A phenylalanine ends the chain of the target, an archaeal acylphosphatase, and with a second phenylalanine two places earlier it gives the C-terminus a distinctly aromatic character. A series of nanobody variants was ranked against this protein, each made from and compared with the best design so far, termed the baseline. All structures and effects on binding were computed rather than measured.

Target sequence: MKKAIRLFIQGTVQGIFFRQFIKEHAEKNKVAGFLRNLEDGRVEIFLEGNTENVDAMAAVCRRGPSHSNIRNVEEKPERLQDFKEFKIFNF

Starting nanobody sequence: EVQLLESGGGEVQPGGSLRLSCAASGFTISSYAMSWYRQAPGKQREWVSTITINGATIYAESVKGRFTISRDNAKNTLYLQMSSLRAEDTAVYYCAKWEYNPYKILYDISSWGQGTLVTVKP

Co-folded model of the target and the binder:
């Protein structure tokens, strides 16, 4: 069973270290989608894949890397978009 | 040289529809993620929609359900089908081409078009 979710994350999340962390873990958890920086300092992360893998990846996103300060995470359900890999955009 | 030429803008009534086109030259449109942006008078340029190399589509929340991004690879052209237009959709619309920047570990816009004006009037 596949699912898709969208996360909006507030914290120390717009640096290269955060982007690398998210990209690596998305690949390890076999989830596709994207990350983009928002103008208000948050990141938006779209996750798509097997339900168990998406749930595991969402937990990774909520925890963040060792030096991040995750202050808030908003989650929304989404429709599947058939992403083939995880990409980071500077929309 | 990469060029992006937008067209199809114009004046429309609220609730109306328009289709914008972005003719690309100097690259193969299917090899890159492509986006539409817009800029209303006095505002910063804002993202509208992206289509990825594999055809996945992403929309800003303000246009989801009303706008559809697509492309015709044979014509090397990007489209934005706009419906249920509102006054707040009045803006100059730009197409944009993405390229991967390995030093930033992200995709950035490498080229912009000149824009096409959409005006939604009462």
């Amino acid at each position: 069973m596949k699912k898709a979710i969208r996360l909006f994350i507030q914290g120390t999340v717009q640096g290269i270290f955060f982007r690398q962390f998210i990209k690596e873990h998305a690949e390890k958890n076999k989830v596709a989608g994207f990350l983009r920086n928002l103008e208000d300092g948050r990141v938006e992360i779209f996750l798509e894949g097997n339900t168990e893998n998406v749930d595991a990846m969402a937990a990774v996103c909520r925890r963040g890397p060792s030096h991040s300060n995750i202050r808030n995470v908003e989650e929304k359900p989404e429709r599947l978009q058939d992403f083939k890999e995880f990409k980071i955009f500077n929309f | 040289e990469v060029q992006l030429l937008e067209s199809g803008g114009g004046e429309v009534q609220p609730g109306g529809s328009l289709r914008l086109s972005c003719a690309a030259s100097g690259f193969t449109i299917s090899s890159y993620a492509m986006s539409w942006y817009r800029q209303a008078p006095g505002k910063q340029r804002e993202w509208v929609s992206t289509i990825t190399i594999n055809g996945a589509t992403i929309y800003a929340e303000s246009v989801k359900g009303r706008f559809t991004i697509s492309r015709d690879n044979a014509k090397n052209t990007l489209y934005l089908q706009m419906s249920s237009l509102r006054a707040e959709d009045t803006a100059v619309y730009y197409c944009a081409k993405w390229e991967y920047n390995p030093y930033k570990i992200l995709y950035d816009i490498s080229s912009w078009g000149q824009g096409t004006l959409v005006t939604v009037k009462p």

Residues were numbered sequentially along each chain, without an antibody numbering scheme. The first variant combined p.Ile105Val and p.Tyr107Arg in the binder's CDR3. Neither original residue had assignable contacts, because the starting design could not be placed reliably on the target. The pair was predicted to be harmful. Placement remained uncertain, and the effects of the two mutations could not be separated.

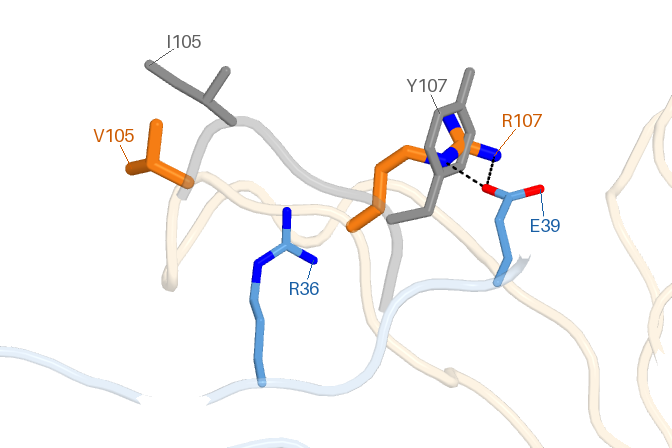
Mutations p.Ile105Val and p.Tyr107Arg near target Arg36 and Glu39, with the old binder laid onto the new pose, old side chains in gray, new ones in orange and target residues in blue. Only one of the repeated predictions is pictured each time, with dashes for its possible hydrogen bonds; a bond that most other predictions lack is treated as absent in the text.

Again on the starting design, p.Tyr107Ser replaced the aromatic ring with a small polar side chain. This variant was a poorer predicted binder. It too lacked a dependable pose, so contacts could not explain the result.

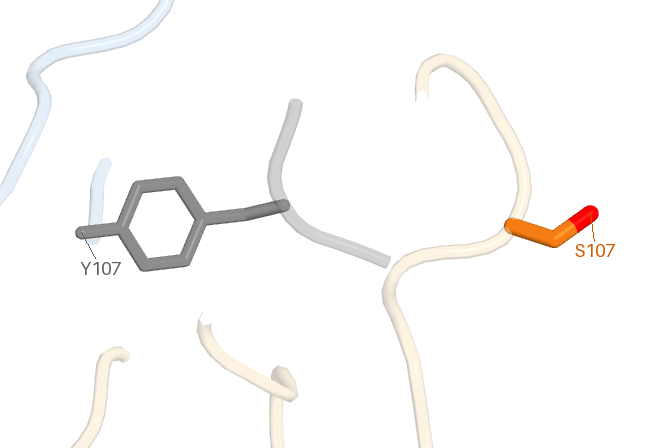
Mutation p.Tyr107Ser, with the old binder laid onto the new pose and no target residue near enough to be drawn.

In CDR1, p.Ala33Val enlarged a small residue whose partners were likewise unknown. The mutation was predicted to be helpful and entered the baseline. The complex now had a well-defined pose, with Val33 against target Phe89, suggesting that a little extra hydrophobic bulk helped to seat the binder.

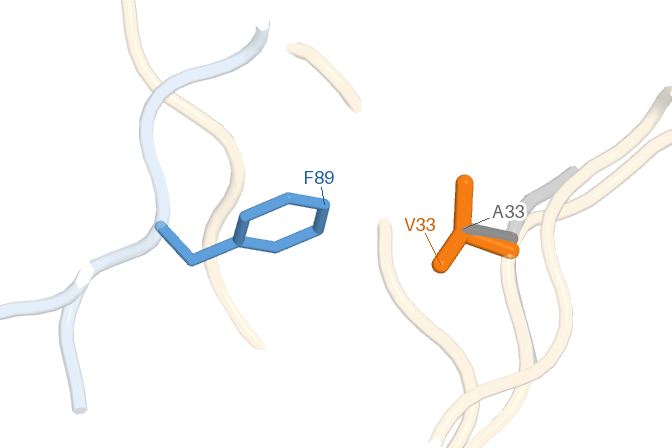
Mutation p.Ala33Val beside target Phe89.

Asp108 in CDR3, which hydrogen-bonded to target Asn90, was shortened by p.Asp108Ser. The change was predicted to be damaging. The binder could no longer be placed with confidence, perhaps because serine lacked the reach to maintain an anchoring bond.

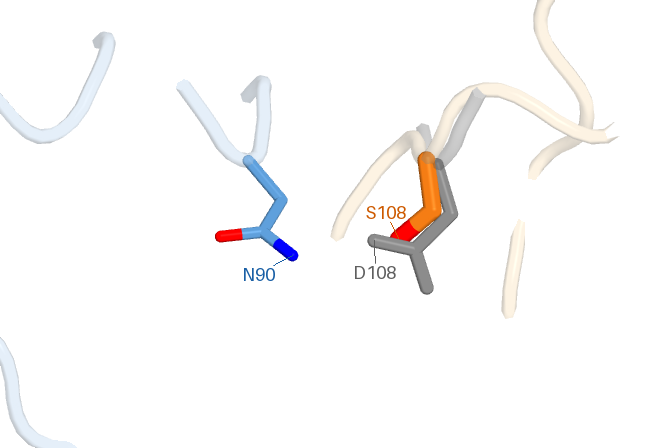
Mutation p.Asp108Ser beside target Asn90.

The mutation p.Ile53Glu introduced a negative charge in CDR2, where isoleucine had made no consistent contact. The result was a far better predicted binder, which became the baseline. Glu53 formed a salt bridge with target Lys87, an attraction that apparently outweighed the nearby like charge of target Glu85.

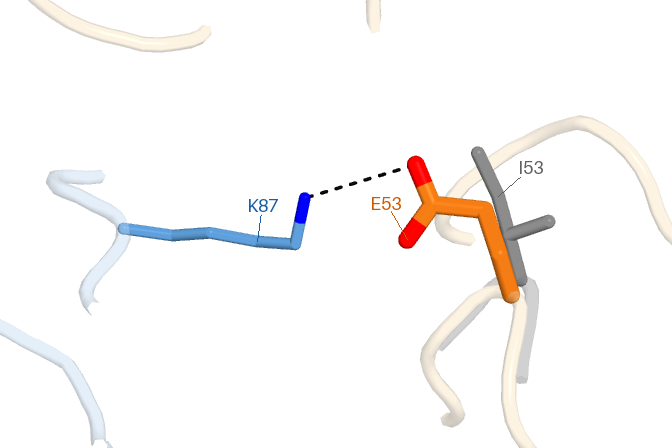
Mutation p.Ile53Glu with target Lys87.

In CDR3, p.Ile105Gly removed a side chain that rested against target Ile16 and Gln20. It was predicted to be harmful on this baseline. Glycine only grazed target Ile88, so lost packing or greater loop flexibility may have been costly in this setting.

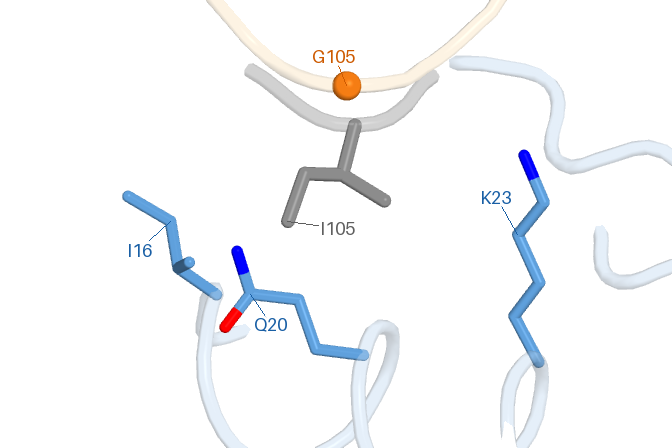
Mutation p.Ile105Gly with target Ile16, Gln20 and Lys23.

With p.Glu53Ser, the binder's carboxylate next to target Lys87 and Glu85 gave way to a neutral hydroxyl. This was predicted to be highly damaging. Serine, like isoleucine before it, found no lasting partner, which supported the salt bridge as the source of glutamate's advantage.

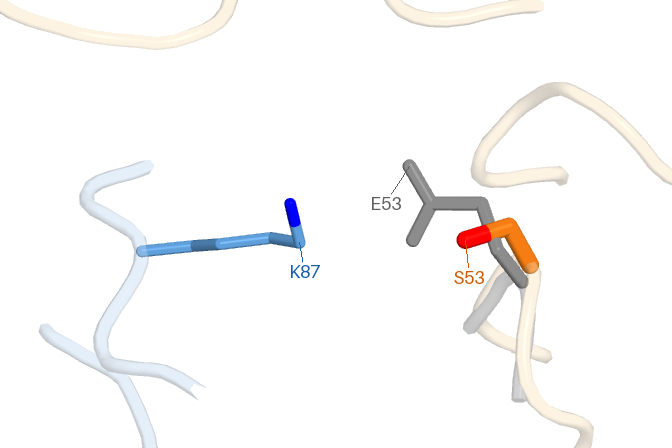
Mutation p.Glu53Ser with target Lys87.

The next variant paired p.Lys104Asn with p.Ile105Gly in CDR3, where Lys104 made a backbone hydrogen bond to target Arg19 and Ile105 lay against target Ile16 and Gln20. It was a far poorer predicted binder. Asn104 merely brushed target Gln20, while Gly105 made a backbone hydrogen bond to target Lys23. Elsewhere, binder Tyr37 traded its hydrogen bond to the backbone of target Phe91 for packing on that residue. The loop seemed to have shifted along the target helix, although the asparagine was never examined alone.

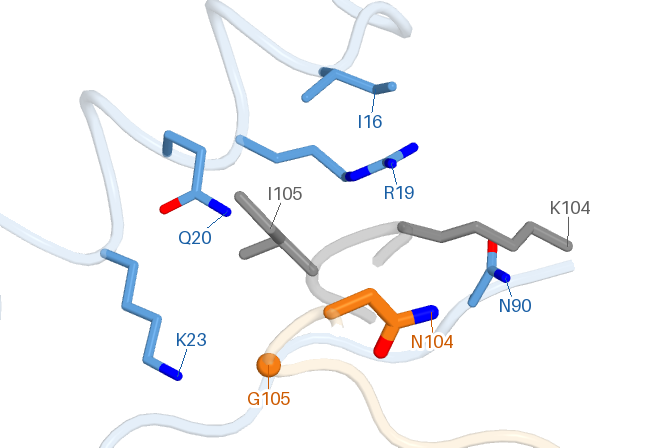
Mutations p.Lys104Asn and p.Ile105Gly with target Ile16, Arg19, Gln20, Lys23 and Asn90.

Leu106 of CDR3 sat among target Arg19, Ile88 and Asn90, and p.Leu106Tyr put a ring in its place. The mutation was predicted to be harmful. Tyrosine kept those neighbours, reached target Phe89 and hydrogen-bonded to Asn90, so the contacts did not account for the decline.

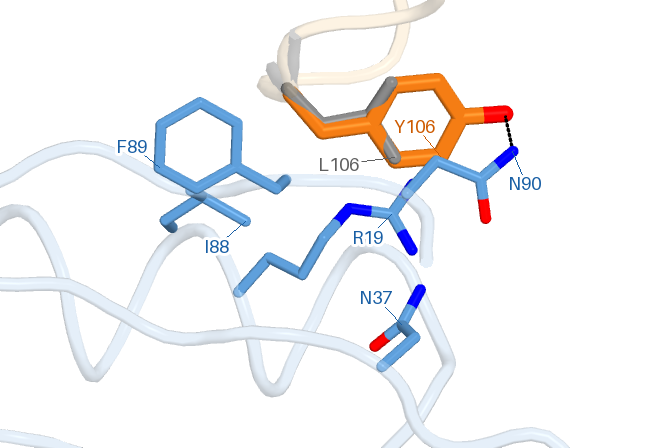
Mutation p.Leu106Tyr among target Arg19, Asn37, Ile88, Phe89 and Asn90.

Near the base of CDR3, p.Trp98Val removed a large ring that lay on target Phe89 and Asn90. Predicted to be advantageous, it was carried forward. Val98 had no persistent contact, and binder Tyr37 lost its hydrogen bond to target Phe91. However, binder Trp47 and Thr50 now packed against Phe91, binder Ile58 met Phe89, and binder Glu61 no longer lay close to the like charge of target Glu78. The smaller residue probably let the target's aromatic end settle against CDR2 and the framework.

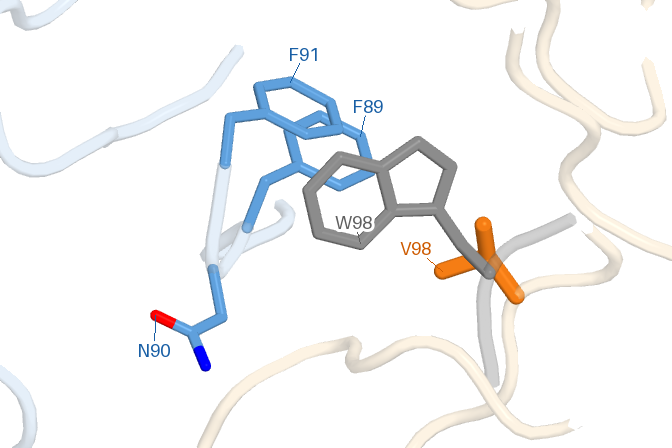
Mutation p.Trp98Val with target Phe89, Asn90 and Phe91.

On this new baseline, p.Ile105Gly again removed the side chain touching target Ile16 and Gln20. This time it was predicted to be harmless, though without benefit, and the baseline stood. Gly105 lightly touched target Gln20 and Ile88, while binder Leu106 left target Arg19 and binder Ala56 reached target Gln81. Losses and gains may have roughly cancelled.

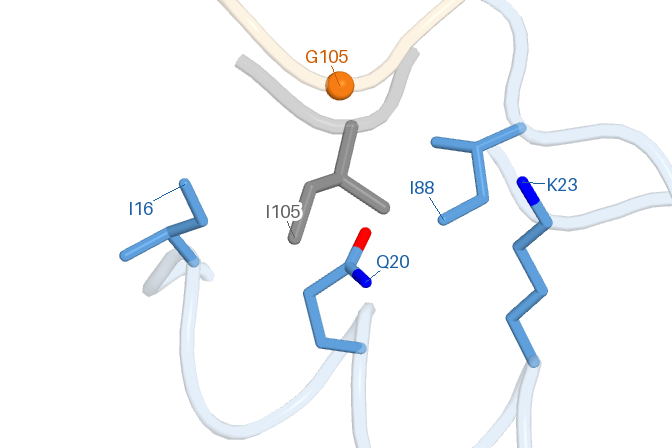
Mutation p.Ile105Gly with target Ile16, Gln20, Lys23 and Ile88.

The same p.Ile105Gly was then combined with p.Asn54Gly in CDR2, where asparagine had hydrogen-bonded to the backbone of target Asp82 and leaned on target Lys84. The double variant was a better predicted binder, and both mutations joined the baseline. Gly54 had no stable partner, and the other contacts changed as in the preceding variant. Since p.Ile105Gly alone had been neutral, the comparison pointed to p.Asn54Gly, at least alongside Gly105. No new contact explained the gain, but glycine may have eased the backbone next to Glu53.

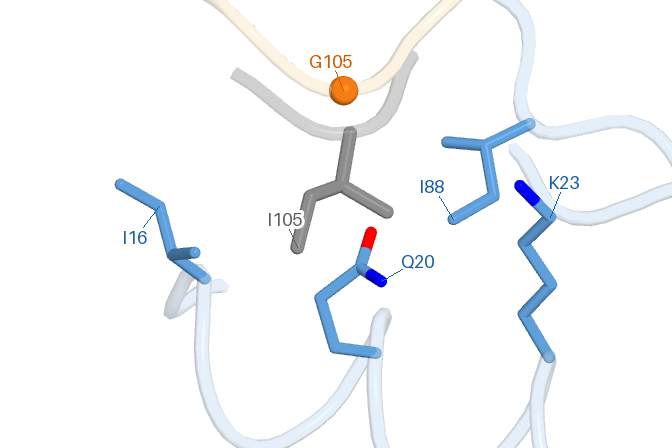
Mutation p.Ile105Gly of the double variant, with target Ile16, Gln20, Lys23 and Ile88.

Thr57 in CDR2, in marginal contact with target Gln81, was lengthened by p.Thr57Gln. The mutation was predicted to be tolerated, leaving the ranking about the same, and was not retained. Gln57 made a backbone hydrogen bond to Gln81 that seemingly added little.

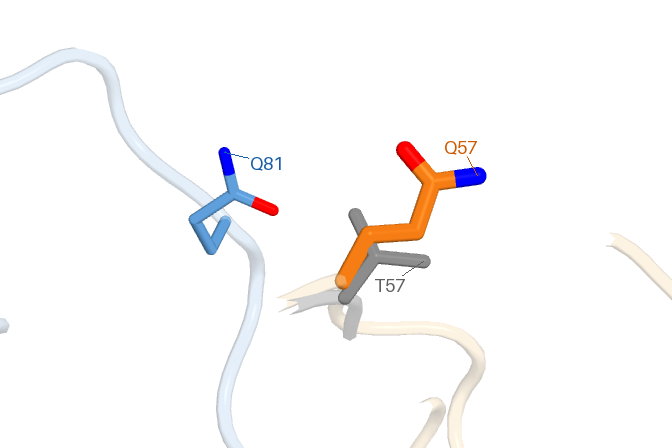
Mutation p.Thr57Gln beside target Gln81.

Another variant joined p.Thr52Trp in CDR2 with p.Asp108Asn in CDR3. Thr52 had rested on target Phe83, while Asp108 both packed against and hydrogen-bonded to target Asn90. Together the mutations were predicted to be damaging. Trp52 spread across target Phe34, Phe83 and Phe89, but binder Ile58 lost Phe83, binder Val33 lost target Lys87, and Asn108 scarcely reached Asn90. Crowding by the ring, the missing hydrogen bond or both could have been responsible.

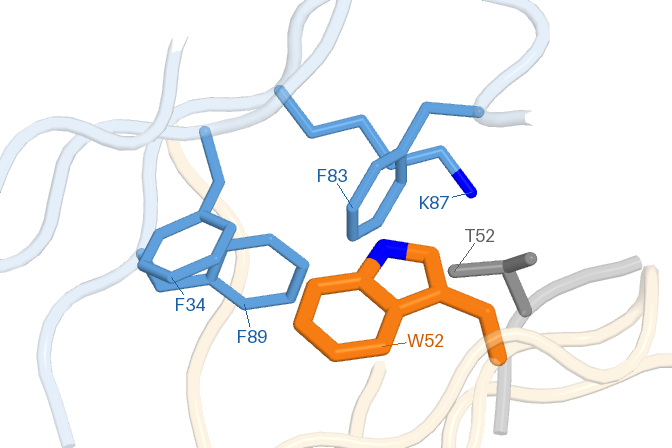
Mutation p.Thr52Trp with target Phe34, Phe83, Lys87 and Phe89.

In CDR3, p.Tyr100Thr replaced a ring that only skimmed target Lys23. A much poorer predicted binder resulted. Thr100 made no regular contact, binder Val33 parted from target Lys87 and Phe89, and binder Lys104 lost its backbone bond to target Arg19. New polar contacts, including a salt bridge between binder Lys64 and target Glu78, apparently did not compensate. The tyrosine may therefore have supported the shape of the binding loops.

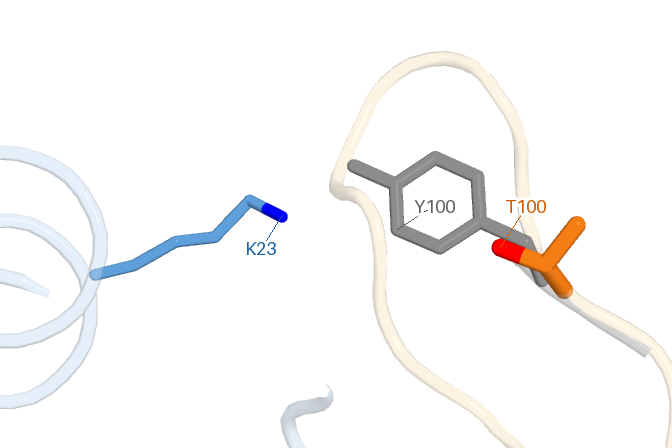
Mutation p.Tyr100Thr near target Lys23.

Ala56 of CDR2 fitted against target Gln81 and Phe83, and p.Ala56Leu enlarged it. This was predicted to be very harmful. Leucine reached target Phe34 and Phe46 and added a backbone hydrogen bond to Gln81, but neither it nor binder Ile58 retained Phe83, and binder Val33 lost target Lys87. The added bulk probably pushed the binder out of its earlier fit.

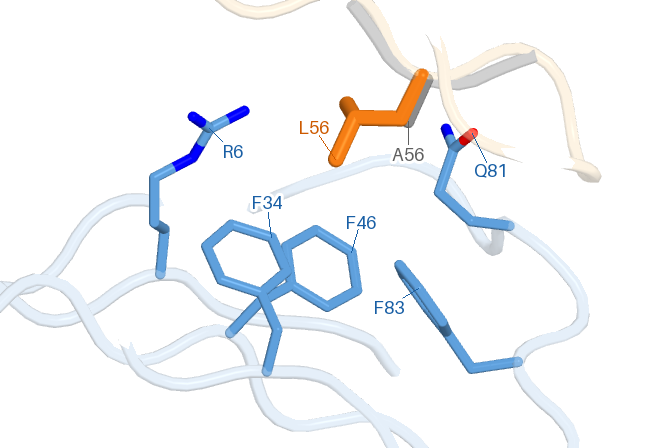
Mutation p.Ala56Leu with target Arg6, Phe34, Phe46, Gln81 and Phe83, the old binder being laid onto the new pose.

In CDR1, p.Val33Phe placed a ring where valine contacted target Lys87 and Phe89. The variant was a far poorer predicted binder. Phe33 kept both partners, but the salt bridge from binder Glu53 to Lys87 disappeared. Taken with the earlier result for alanine, this suggested that valine was large enough to reach Phe89 yet small enough to leave the charge pair undisturbed.

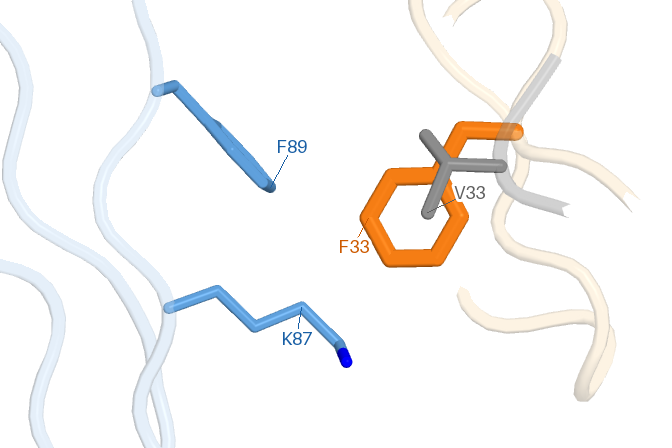
Mutation p.Val33Phe with target Lys87 and Phe89.

The best design overall carried p.Ala33Val, p.Ile53Glu, p.Asn54Gly, p.Trp98Val and p.Ile105Gly. It was a far better predicted binder than the start and had a confidently modelled interface.

Final sequence: EVQLLESGGGEVQPGGSLRLSCAASGFTISSYVMSWYRQAPGKQREWVSTITEGGATIYAESVKGRFTISRDNAKNTLYLQMSSLRAEDTAVYYCAKVEYNPYKGLYDISSWGQGTLVTVKP

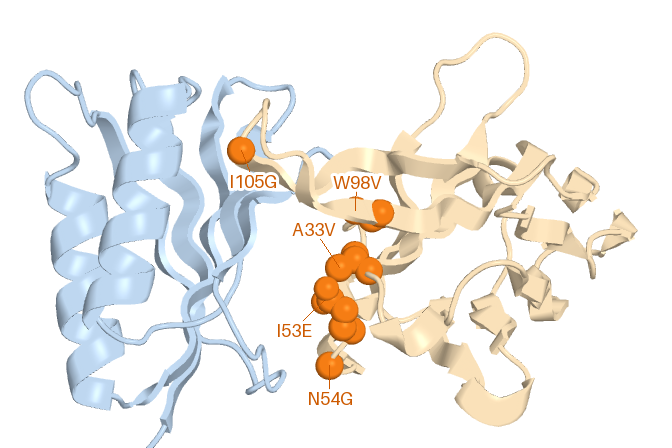
The final complex, with the target in pale blue, the binder in pale orange and side chains that differ from the start as orange spheres.

The predictions favored a binder that engaged the target's C-terminal stretch, from Lys87 to Phe91, through charge, backbone pairing and hydrophobic packing. An acidic side chain at binder position 53 paired with Lys87, beside a modest branched hydrophobe at position 33 on Lys87 and Phe89. Binder Tyr107 lay on those same residues, hydrogen-bonded to Lys87 and paired its backbone with Ile88 and Asn90. On either side of it, leucine was preferred at position 106, against Ile88 and Asn90, and aspartate at 108, bonded to Asn90. Binder Trp47 and Thr50 covered Phe91, while the compact Thr52, Ala56 and Ile58 gathered around target Phe83, and Lys104 made a backbone hydrogen bond to target Arg19.

The predictions also favored leaving room, with valine at binder position 98 and glycine at 54, and keeping Tyr100 despite its slight contact. Glycine at 105 was tolerated only once Val98 was present. They disfavored bulky replacements at positions 33, 56 and 106, and loss of the carboxylates at 53 and 108. Larger side chains often touched more of this target yet gave poorer predicted binders, so additional contacts appeared to matter less than preserving the salt bridge and the fit around it.